# Designing a minibinder for a NUDIX hydrolase from Roseibium

Target sequence: MSNIAELVIPQTAALPLRWNSGKPRVLMITSRETRRWVIPKGWLMKGKKPWESARIEACEEAGALGRIHTKPLGTYHYVKTLPRGESCRCEVHVYPLVVERLKKNWRERDERSRRWFSAKKAAKLVSEPELSALLLELAGSRGANLIPGKLRQIS

Starting binder sequence: SILEVLSMLIKAIKLAQKGKFTKEEVEELMKKSKEELKKEKDRDNKQFYVALYETLKKEVEKNQ

Co-folded model of the target and the binder:
Amino acid sequence: MSNIAELVIPQTAALPLRWNSGKPRVLMITSRETRRWVIPKGWLMKGKKPWESARIEACEEAGALGRIHTKPLGTYHYVKTLPRGESCRCEVHVYPLVVERLKKNWRERDERSRRWFSAKKAAKLVSEPELSALLLELAGSRGANLIPGKLRQIS
Amino acid sequence: SILEVLSMLIKAIKLAQKGKFTKEEVEELMKKSKEELKKEKDRDNKQFYVALYETLKKEVEKNQ
């Protein structure tokens, strides 16, 4: 079914970040069903900007609080299969979140593990090639140009 | 269920694009989908179904 199979459903995600000695670290969480390492992601919320929705999802899924960037780092896509066999293509806009604090108790604490990884390691853990490419770009020598300096913490 | 109505709406839109469903029939399924959405109480499920419904609504509006 070509027309519906080409429908793109927008989603939003937060890329939770911090820098240790100039090296970017990414906060990852496990998915609920397959327990793979993923970034916080959710559907757009009515009346909210995509980056606002991403910030909320980062808090609820990962307990991560901080400053969200309003321009996406990039996008990635995946296919979601509906129960009756229909497929949808989801387009995820990725917003950098500079993490300032981690909550000890958060909404999904009992359902998800949470861990910091290097951006290079995170790129190996994610399933989506486009997201992996974004993480590798962040890890490279030009990664500093992707996130404005005043949004990064100087440690 | 909301998933059954949304699946019927997806099929109806495809048929209408081929001239095999009327605009009125698609609009009736859109109305039924909106009514079924109001019944969904789980926050995460509702957000997905709303996102799917809004995407389908935009597709219908492109053909007007």
């Amino acid at each position: 079914m070509s027309n519906i199979a080409e429908l793109v459903i927008p989603q939003t995600a937060a890329l939770p970040l911090r820098w240790n000695s100039g090296k970017p670290r990414v906060l990852m969480i496990t998915s609920r069903e397959t327990r793979r390492w993923v970034i916080p992601k959710g559907w757009l919320m009515k009346g909210k900007k995509p980056w606002e929705s991403a910030r909320i999802e980062a808090c609820e899924e990962a307990g991560a609080l901080g400053r969200i960037h309003t321009k996406p780092l990039g996008t990635y896509h995946y296919v979601k299969t509906l129960p009756r066999g229909e497929s949808c293509r989801c387009e995820v806009h990725v917003y950098p979140l500079v993490v300032e604090r981690l909550k000890k108790n958060w909404r999904e604490r009992d359902e998800r593990s949470r861990r910091w990884f290097s951006a290079k390691k995170a790129a190996k853990l994610v399933s989506e090639p486009e997201l992996s490419a974004l993480l590798l770009e962040l890890a490279g020598s030009r990664g500093a140009n992707l996130i404005p300096g005043k949004l990064r913490q100087i440690s | 269920s909301i998933l059954e109505v949304l699946s019927m709406l997806i099929k109806a839109i495809k048929l209408a694009q081929k001239g095999k469903f009327t605009k009125e029939e698609v609009e009736e399924l859109m109305k039924k989908s909106k009514e079924e959405l109001k019944k969904e109480k789980d926050r995460d499920n509702k957000q997905f179904y709303v996102a799917l419904y809004e995407t389908l609504k935009k597709e219908v509006e492109k053909n007007q």

All structures and binding outcomes described here are computed predictions, not measurements.

## Arg43 to Lys, Gln47 to Leu, Ala51 to Val

What do these three mutations in the binder's third helix do? Predicted affinity falls sharply relative to the parent, the best design so far. In the parent, Arg43 forms a salt bridge with the target's Glu60, Gln47 rests against the target's Trp43, and Ala51 grazes that ring. The variant cannot be placed reliably on the target, and no single mutation can be blamed.

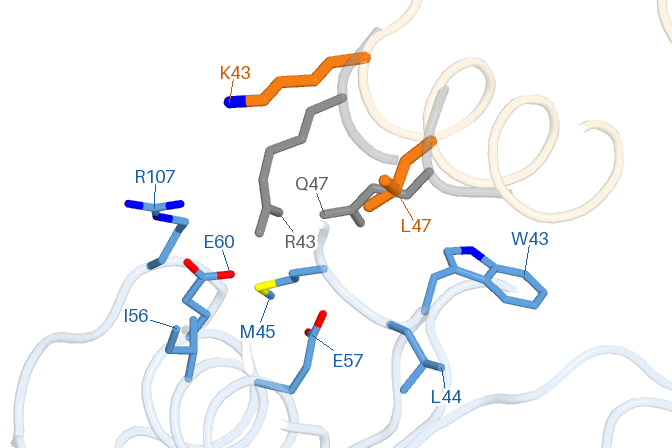
Arg43 to Lys and Gln47 to Leu near the target's Trp43 and Glu60, with old side chains gray, new ones orange and target residues blue. Only one of the repeated predictions is pictured each time, with dashes for its possible hydrogen bonds; the text counts only contacts that most of the models share.

## Phe48 to Leu, Leu52 to His, Leu56 to Lys

How does a more polar third helix fare? It is strongly disfavored by the calculation. The parent's Phe48 and Leu52 cover a largely nonpolar patch formed by the target's Ile9, Trp43, Lys80 and Leu82, while Leu56 makes only glancing contact. The variant has no dependable pose, perhaps because histidine and lysine suit this greasy surface poorly.

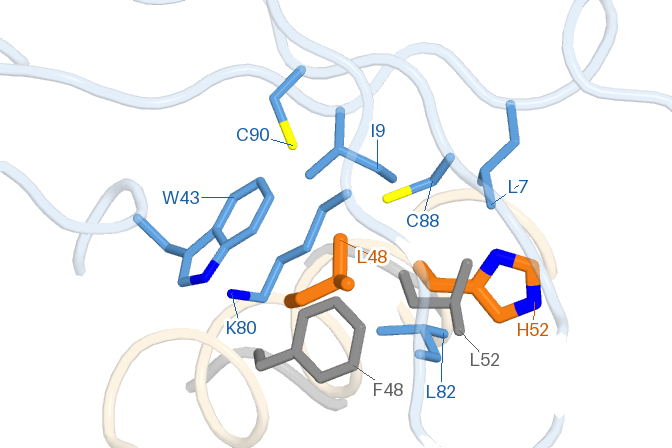
Phe48 to Leu and Leu52 to His, with the target's Ile9, Trp43 and Leu82.

## Ile10 to Leu, Thr55 to Asp, Leu56 to Ile

What comes of two conservative swaps and a new acid? The set is predicted to be very harmful, and no convincing complex emerges. Ile10, in the first helix, had touched the target's Ile4 and Glu86, and Thr55 the target's Leu7 and Ile9. A carboxylate pressed against hydrocarbon is a plausible culprit, though this trial does not isolate it.

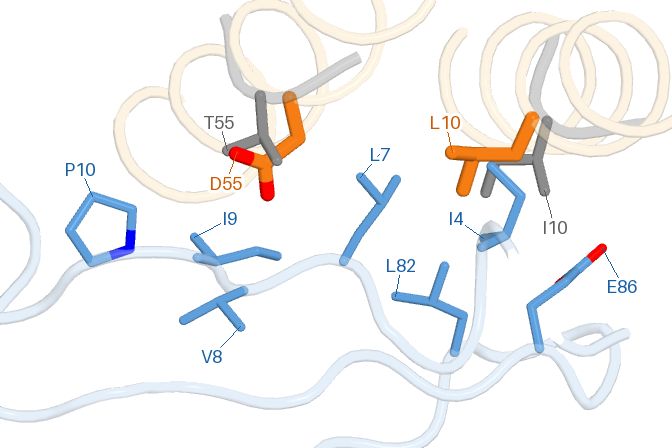
Ile10 to Leu and Thr55 to Asp, laid onto the parent's pose near the target's Ile4, Leu7 and Ile9.

## Leu52 to Asn

What if position 52 alone turns polar? Predicted affinity drops steeply. Leucine had nestled against the target's Ile9 and Leu82, whereas the asparagine variant finds no clear position on the target. The two residues are similar in size, so the likely problem is chemistry: an amide gives up water and finds no hydrogen-bond partner in those side chains.

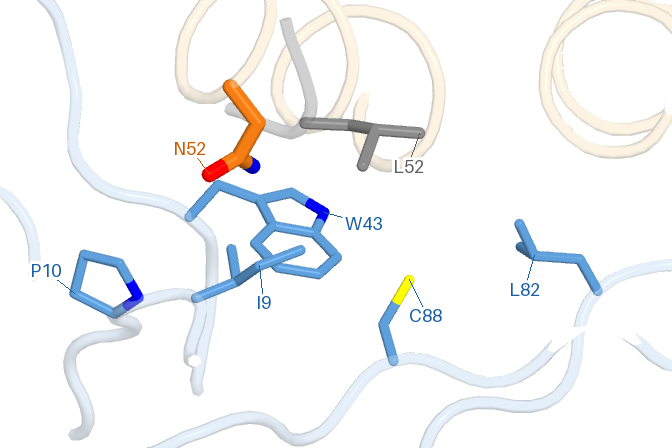
Leu52 to Asn beside the target's Ile9 and Leu82.

## Ser7 to Asp, Gln47 to Arg, Phe48 to Leu

Where do two new charges and a smaller residue at 48 leave the design? Together they are predicted to be harmless, and the parent stays. The pose shifts, with Arg47 forming salt bridges to the target's Glu57 and Glu60, and Leu48 keeping contact with the target's Trp43 and Leu82. Asp7, however, loses serine's hydrogen bond to the target's Glu86. Gains and losses may cancel.

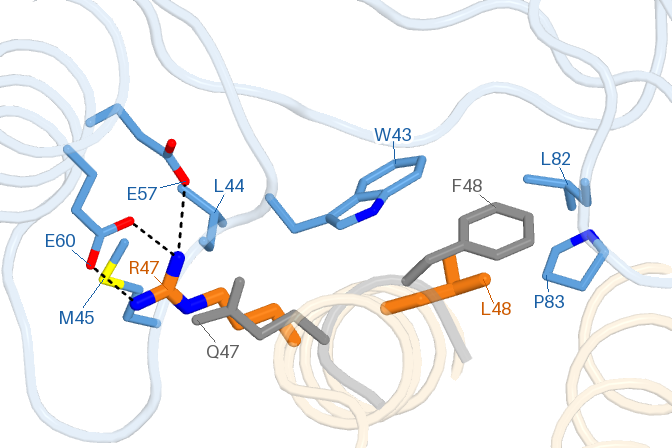
Gln47 to Arg and Phe48 to Leu, with the target's Trp43, Glu57, Glu60 and Leu82.

## Phe48 to Gln

How does an amide serve at position 48? The calculation disfavors it heavily and yields no trustworthy pose. Phenylalanine had lain against the target's Trp43, Lys80 and Leu82. Since leucine was tolerated in the previous trial, the need is probably for nonpolar surface rather than a ring.

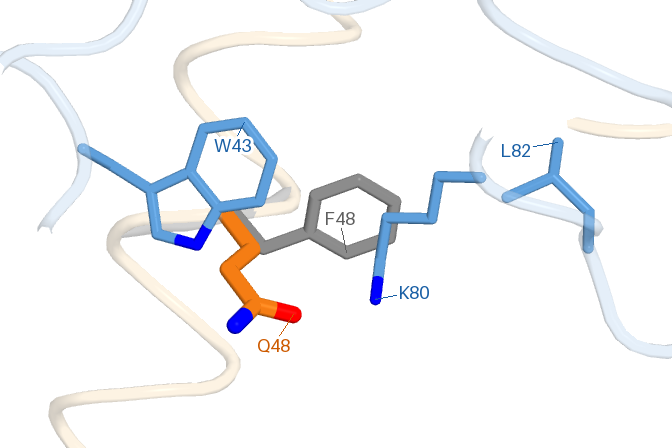
Phe48 to Gln, laid onto the parent's pose by the target's Trp43, Lys80 and Leu82.

## Lys11 to Arg

What happens when one positive residue replaces another in the first helix? Predicted affinity rises greatly, and this variant becomes the parent. Lys11 sat near the like charge of the target's Arg84, while Arg11 lies against the target's Glu86. The binder's Ile10 and Ile13 also gain contact with the target's Leu82 and Leu7, respectively, though some other contacts lapse. With the charge unchanged, the benefit probably comes from arginine's reach and broad guanidinium group, which suit an acidic neighbor.

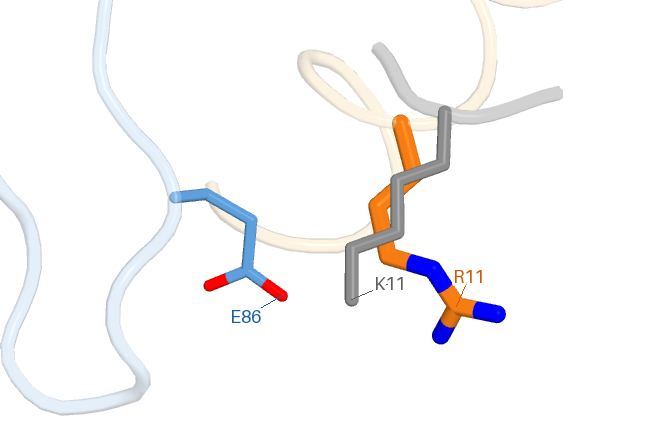
Lys11 to Arg beside the target's Glu86, with the old binder laid onto the new pose.

## Ile13 to Asn, Gln47 to Trp, Glu54 to Trp

What is the effect of two tryptophans and an asparagine? They are strongly disfavored by the calculation. Trp47 meets the target's Trp43 and Met45, and Trp54 the target's Lys46, but Asn13 gives up isoleucine's contact with the target's Leu7. The pose shifts, breaking salt bridges from the binder's Asp42 and Arg43 to the target's Arg32 and Glu57, respectively. The added bulk seems not to repay these losses.

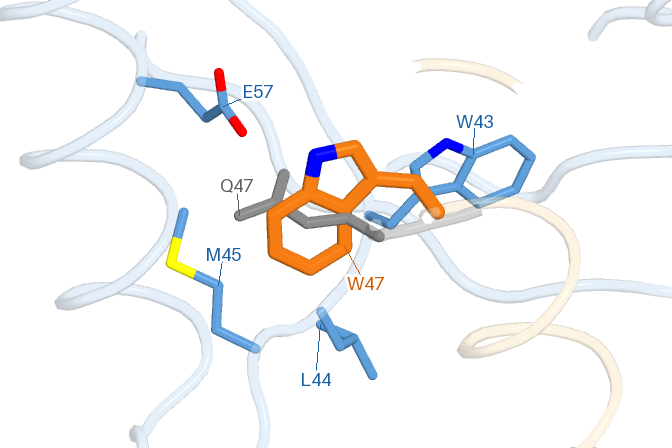
Gln47 to Trp near the target's Trp43 and Met45.

## Ser7 to Asn, Asp44 to Glu, Phe48 to Met

Do three swaps within chemical families matter? Predicted affinity holds about level, so none is kept. Asn7 hydrogen-bonds to the backbone of the target's Glu86, a residue serine also bonded to. Glu44 trades a hydrogen bond with the target's Trp43 for a salt bridge with its Arg32, and Met48 still covers the target's Trp43 and Lys80. Each replacement appears to find comparable work.

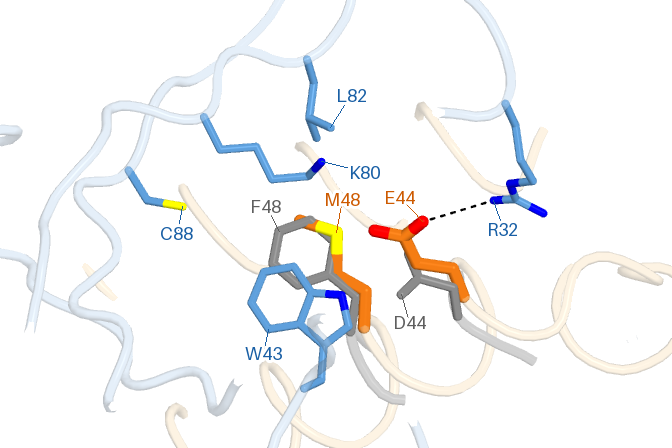
Phe48 to Met and Asp44 to Glu, with the target's Arg32, Trp43 and Lys80.

## Gln17 to Met

What does methionine do late in the first helix? It is predicted to be helpful and joins the parent. Glutamine only brushed the target's Ala5, Glu6 and Leu7, whereas methionine settles against Ala5 and Leu7. A nonpolar chain of similar length presumably covers this hydrocarbon surface better than an amide can.

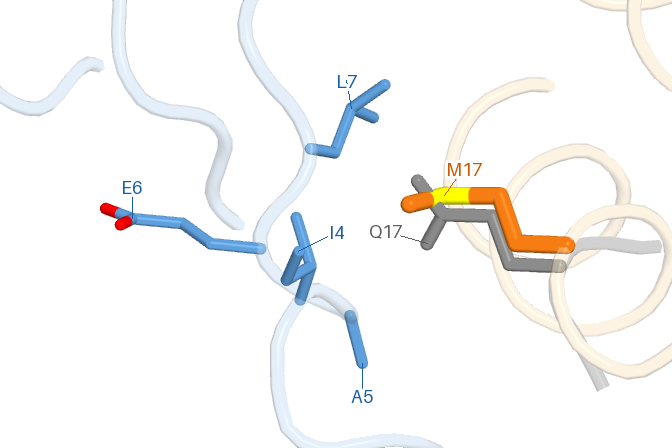
Gln17 to Met alongside the target's Ala5, Glu6 and Leu7.

## Thr55 to Arg

And a long, positive side chain at position 55? Predicted affinity falls a long way. Threonine had leaned on the target's Ile9, and the arginine variant has no reliable pose. The contacts do not reveal why arginine fares so badly in this parent.

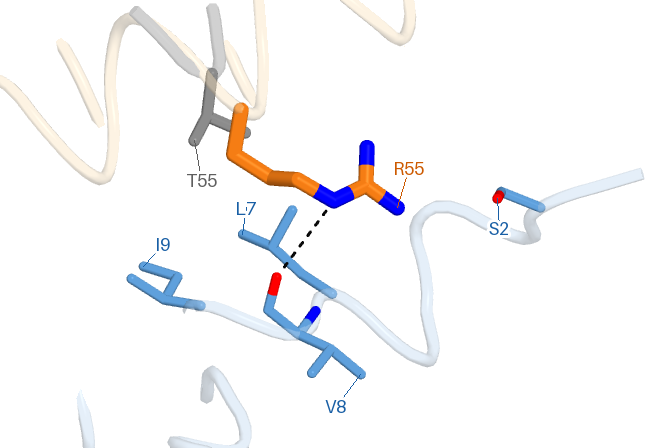
Thr55 to Arg near the target's Leu7, Val8 and Ile9.

## Lys23 to Ala

What about a mutation in the second helix? This one is predicted to be very harmful. Neither lysine nor alanine has a lasting contact with the target, yet the pose shifts. The binder's Ser7 and Arg11 lose interactions with the target's Glu86, and Ile10 leaves the target's Leu82, while the third helix gains contacts. The effect looks indirect, and its cause is unclear.

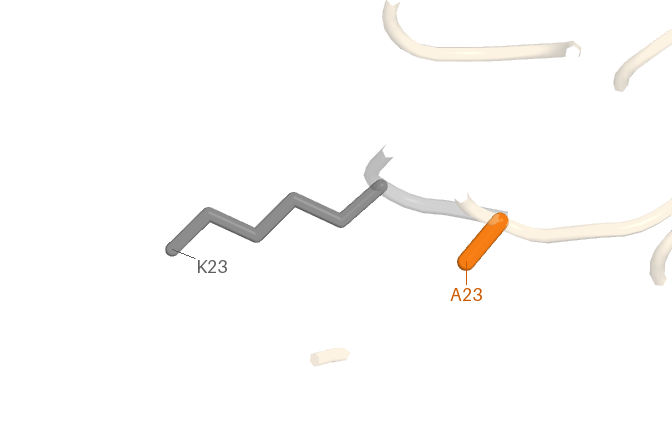
Lys23 to Ala, with the old binder laid onto the new pose and no target residue close enough to draw.

## Gln47 to Leu, Tyr53 to Lys, Thr55 to Arg

How do these third-helix mutations behave together? They are favored by the calculation, and all three pass into the parent. Leu47 extends glutamine's contact with the target's Trp43 to its Met45, a good nonpolar match. Arg55 lies along the target's Leu7 and Ile9 and hydrogen-bonds to the backbone of its Val8, putting both its hydrocarbon stem and polar tip to use. Position 53 stays clear of the target, and the binder's Arg43 loses its salt bridge to the target's Glu60.

Thr55 to Arg alone was predicted to be very harmful in the same parent, so its effect evidently depends on its companions. The credit belongs to the combination.

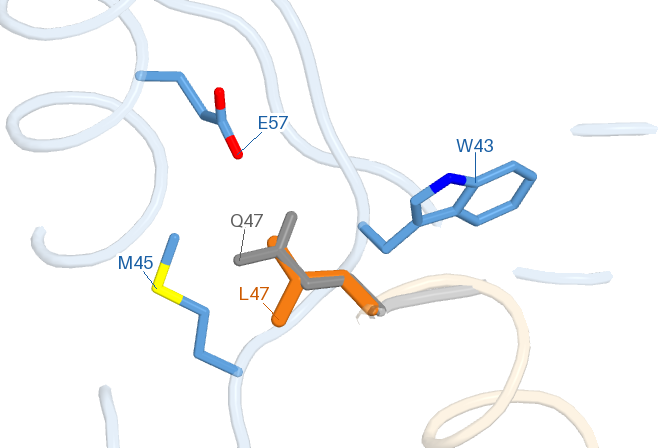
Gln47 to Leu beside the target's Trp43 and Met45.

## Asp44 to Met

What follows when position 44 turns nonpolar? Predicted affinity drops sharply, and no credible pose remains. Asp44 had hydrogen-bonded to the target's Trp43 through both side chain and backbone. Glutamate was tolerated in an earlier combination, which suggests that this spot, near the target's Arg32, prefers a carboxylate.

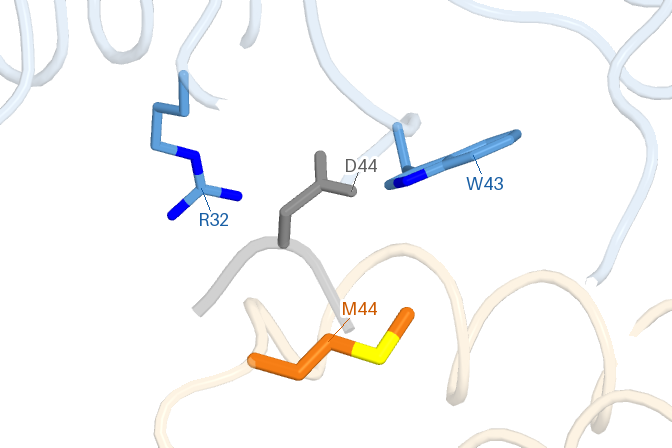
Asp44 to Met, laid onto the parent's pose near the target's Arg32 and Trp43.

## Arg43 to Lys

How does lysine compare with arginine at position 43? The swap is predicted to be harmless but is not adopted. Lysine keeps the salt bridge to the target's Glu57 and forms one with its Glu60, while remaining near the like charge of its Arg107. Positive charge seems to matter more here than shape. This also casts suspicion on Ala51 to Val in the first trial, although the parent differed then.

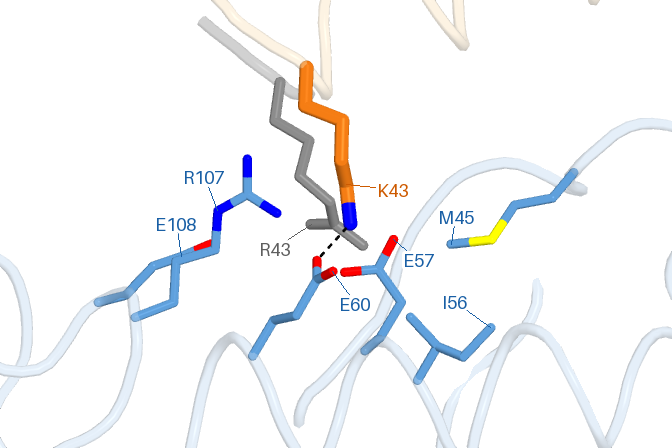
Arg43 to Lys among the target's Glu57, Glu60 and Arg107.

## Phe48 to Met

What does methionine at 48 do by itself? Predicted affinity is essentially unchanged, and phenylalanine stays. Met48 retains contact with the target's Trp43 and Lys80 and reaches its Leu82, while the binder's Asp44 loses its backbone hydrogen bond. A flexible nonpolar chain can apparently stand in for the ring.

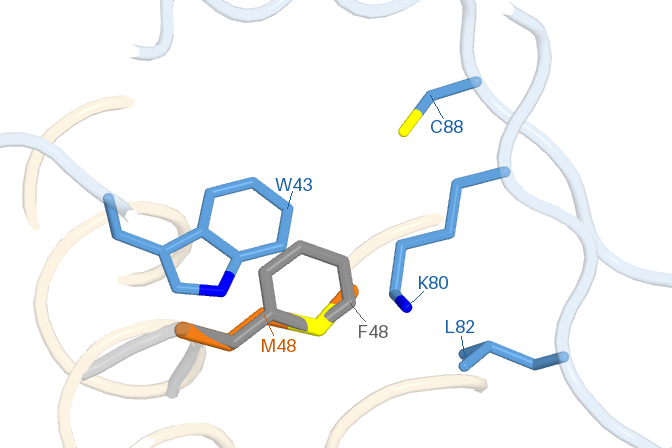
Phe48 to Met with the target's Trp43, Lys80 and Leu82.

## Ile10 to His, Asp44 to His, Phe48 to Pro

How does the design respond to two histidines and a proline? The calculation strongly disfavors them and cannot place the binder with confidence. Ile10 had fitted against the target's Leu82, Glu86 and Ser87, while Asp44 and Phe48 both engaged the target's Trp43. Any of the mutations could be responsible, since the histidines replace a hydrophobe and a carboxylate, and proline tends to break helices.

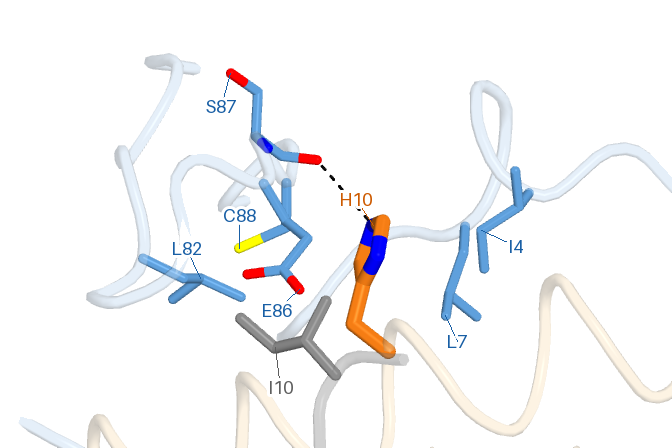
Ile10 to His near the target's Leu82, Glu86 and Ser87.

## Glu54 to Lys

Does reversing the charge at position 54 register? It is predicted to be harmless, and the parent is retained. Neither residue contacts the target consistently, which probably explains the indifference, although the binder's Phe48 picks up the target's Cys88.

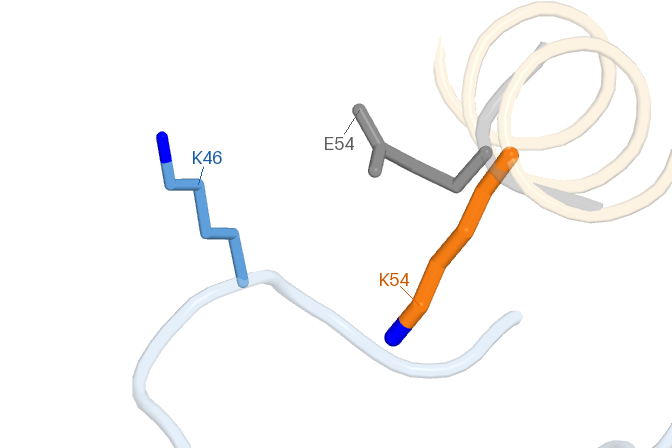
Glu54 to Lys, with the target's Lys46.

## Glu54 to His

What about histidine at the same position? Predicted affinity stays about the same, so glutamate remains. Histidine also makes no sustained contact with the target, suggesting that this position contributes little to the interface.

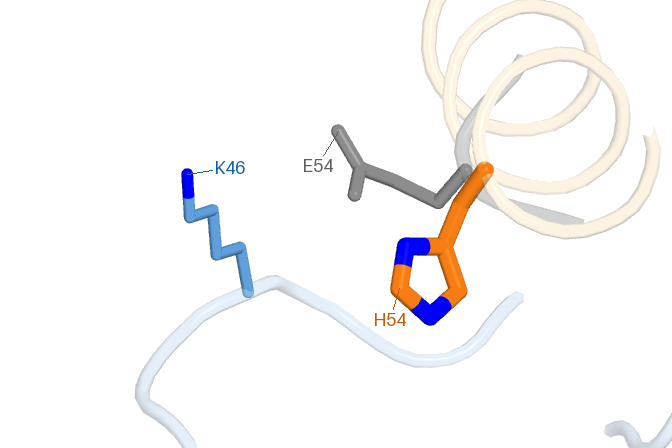
Glu54 to His, with the target's Lys46.

## The overall best design

The best design carries Lys11 to Arg, Gln17 to Met, Gln47 to Leu, Tyr53 to Lys and Thr55 to Arg. Its predicted affinity is far above that of the start, and its interface is modelled with confidence.

Final binder sequence: SILEVLSMLIRAIKLAMKGKFTKEEVEELMKKSKEELKKEKDRDNKLFYVALKERLKKEVEKNQ

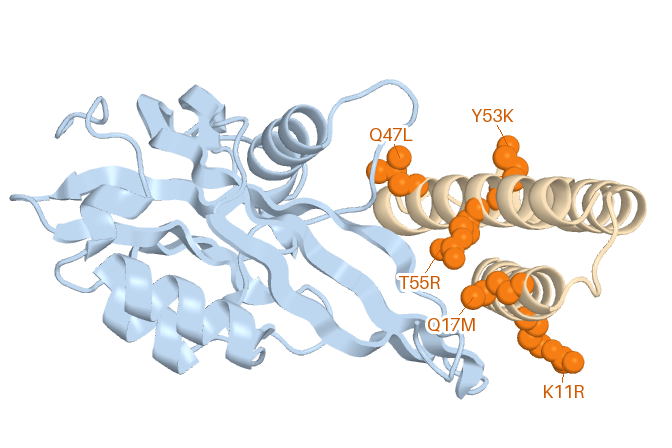
The final complex, with the target pale blue, the binder pale orange and side chains that differ from the start as orange spheres.

## What this target wants from a binder

The predictions favor nonpolar side chains over the target's exposed hydrophobic residues. In the binder's first helix, Ile10 covers the target's Leu82, and Ile13 and Met17 its Leu7. In the third, Leu47 and a phenylalanine or methionine at 48 cover the target's Trp43, and Leu52 its Ile9.

Around these, the predictions favor matched polar groups: Arg11 and a small hydrogen-bonding residue at 7 facing the target's Glu86, a positive residue at 43 facing its Glu57 and Glu60, and acids at 42 and 44 near its Arg32 and Trp43. Arg55, which reaches the target's Val8 backbone, is favored only in company with Leu47 and Lys53.

The calculations argue against amides at binder positions 48 and 52, methionine at 44, and alanine at 23, even though that last position lies away from the interface.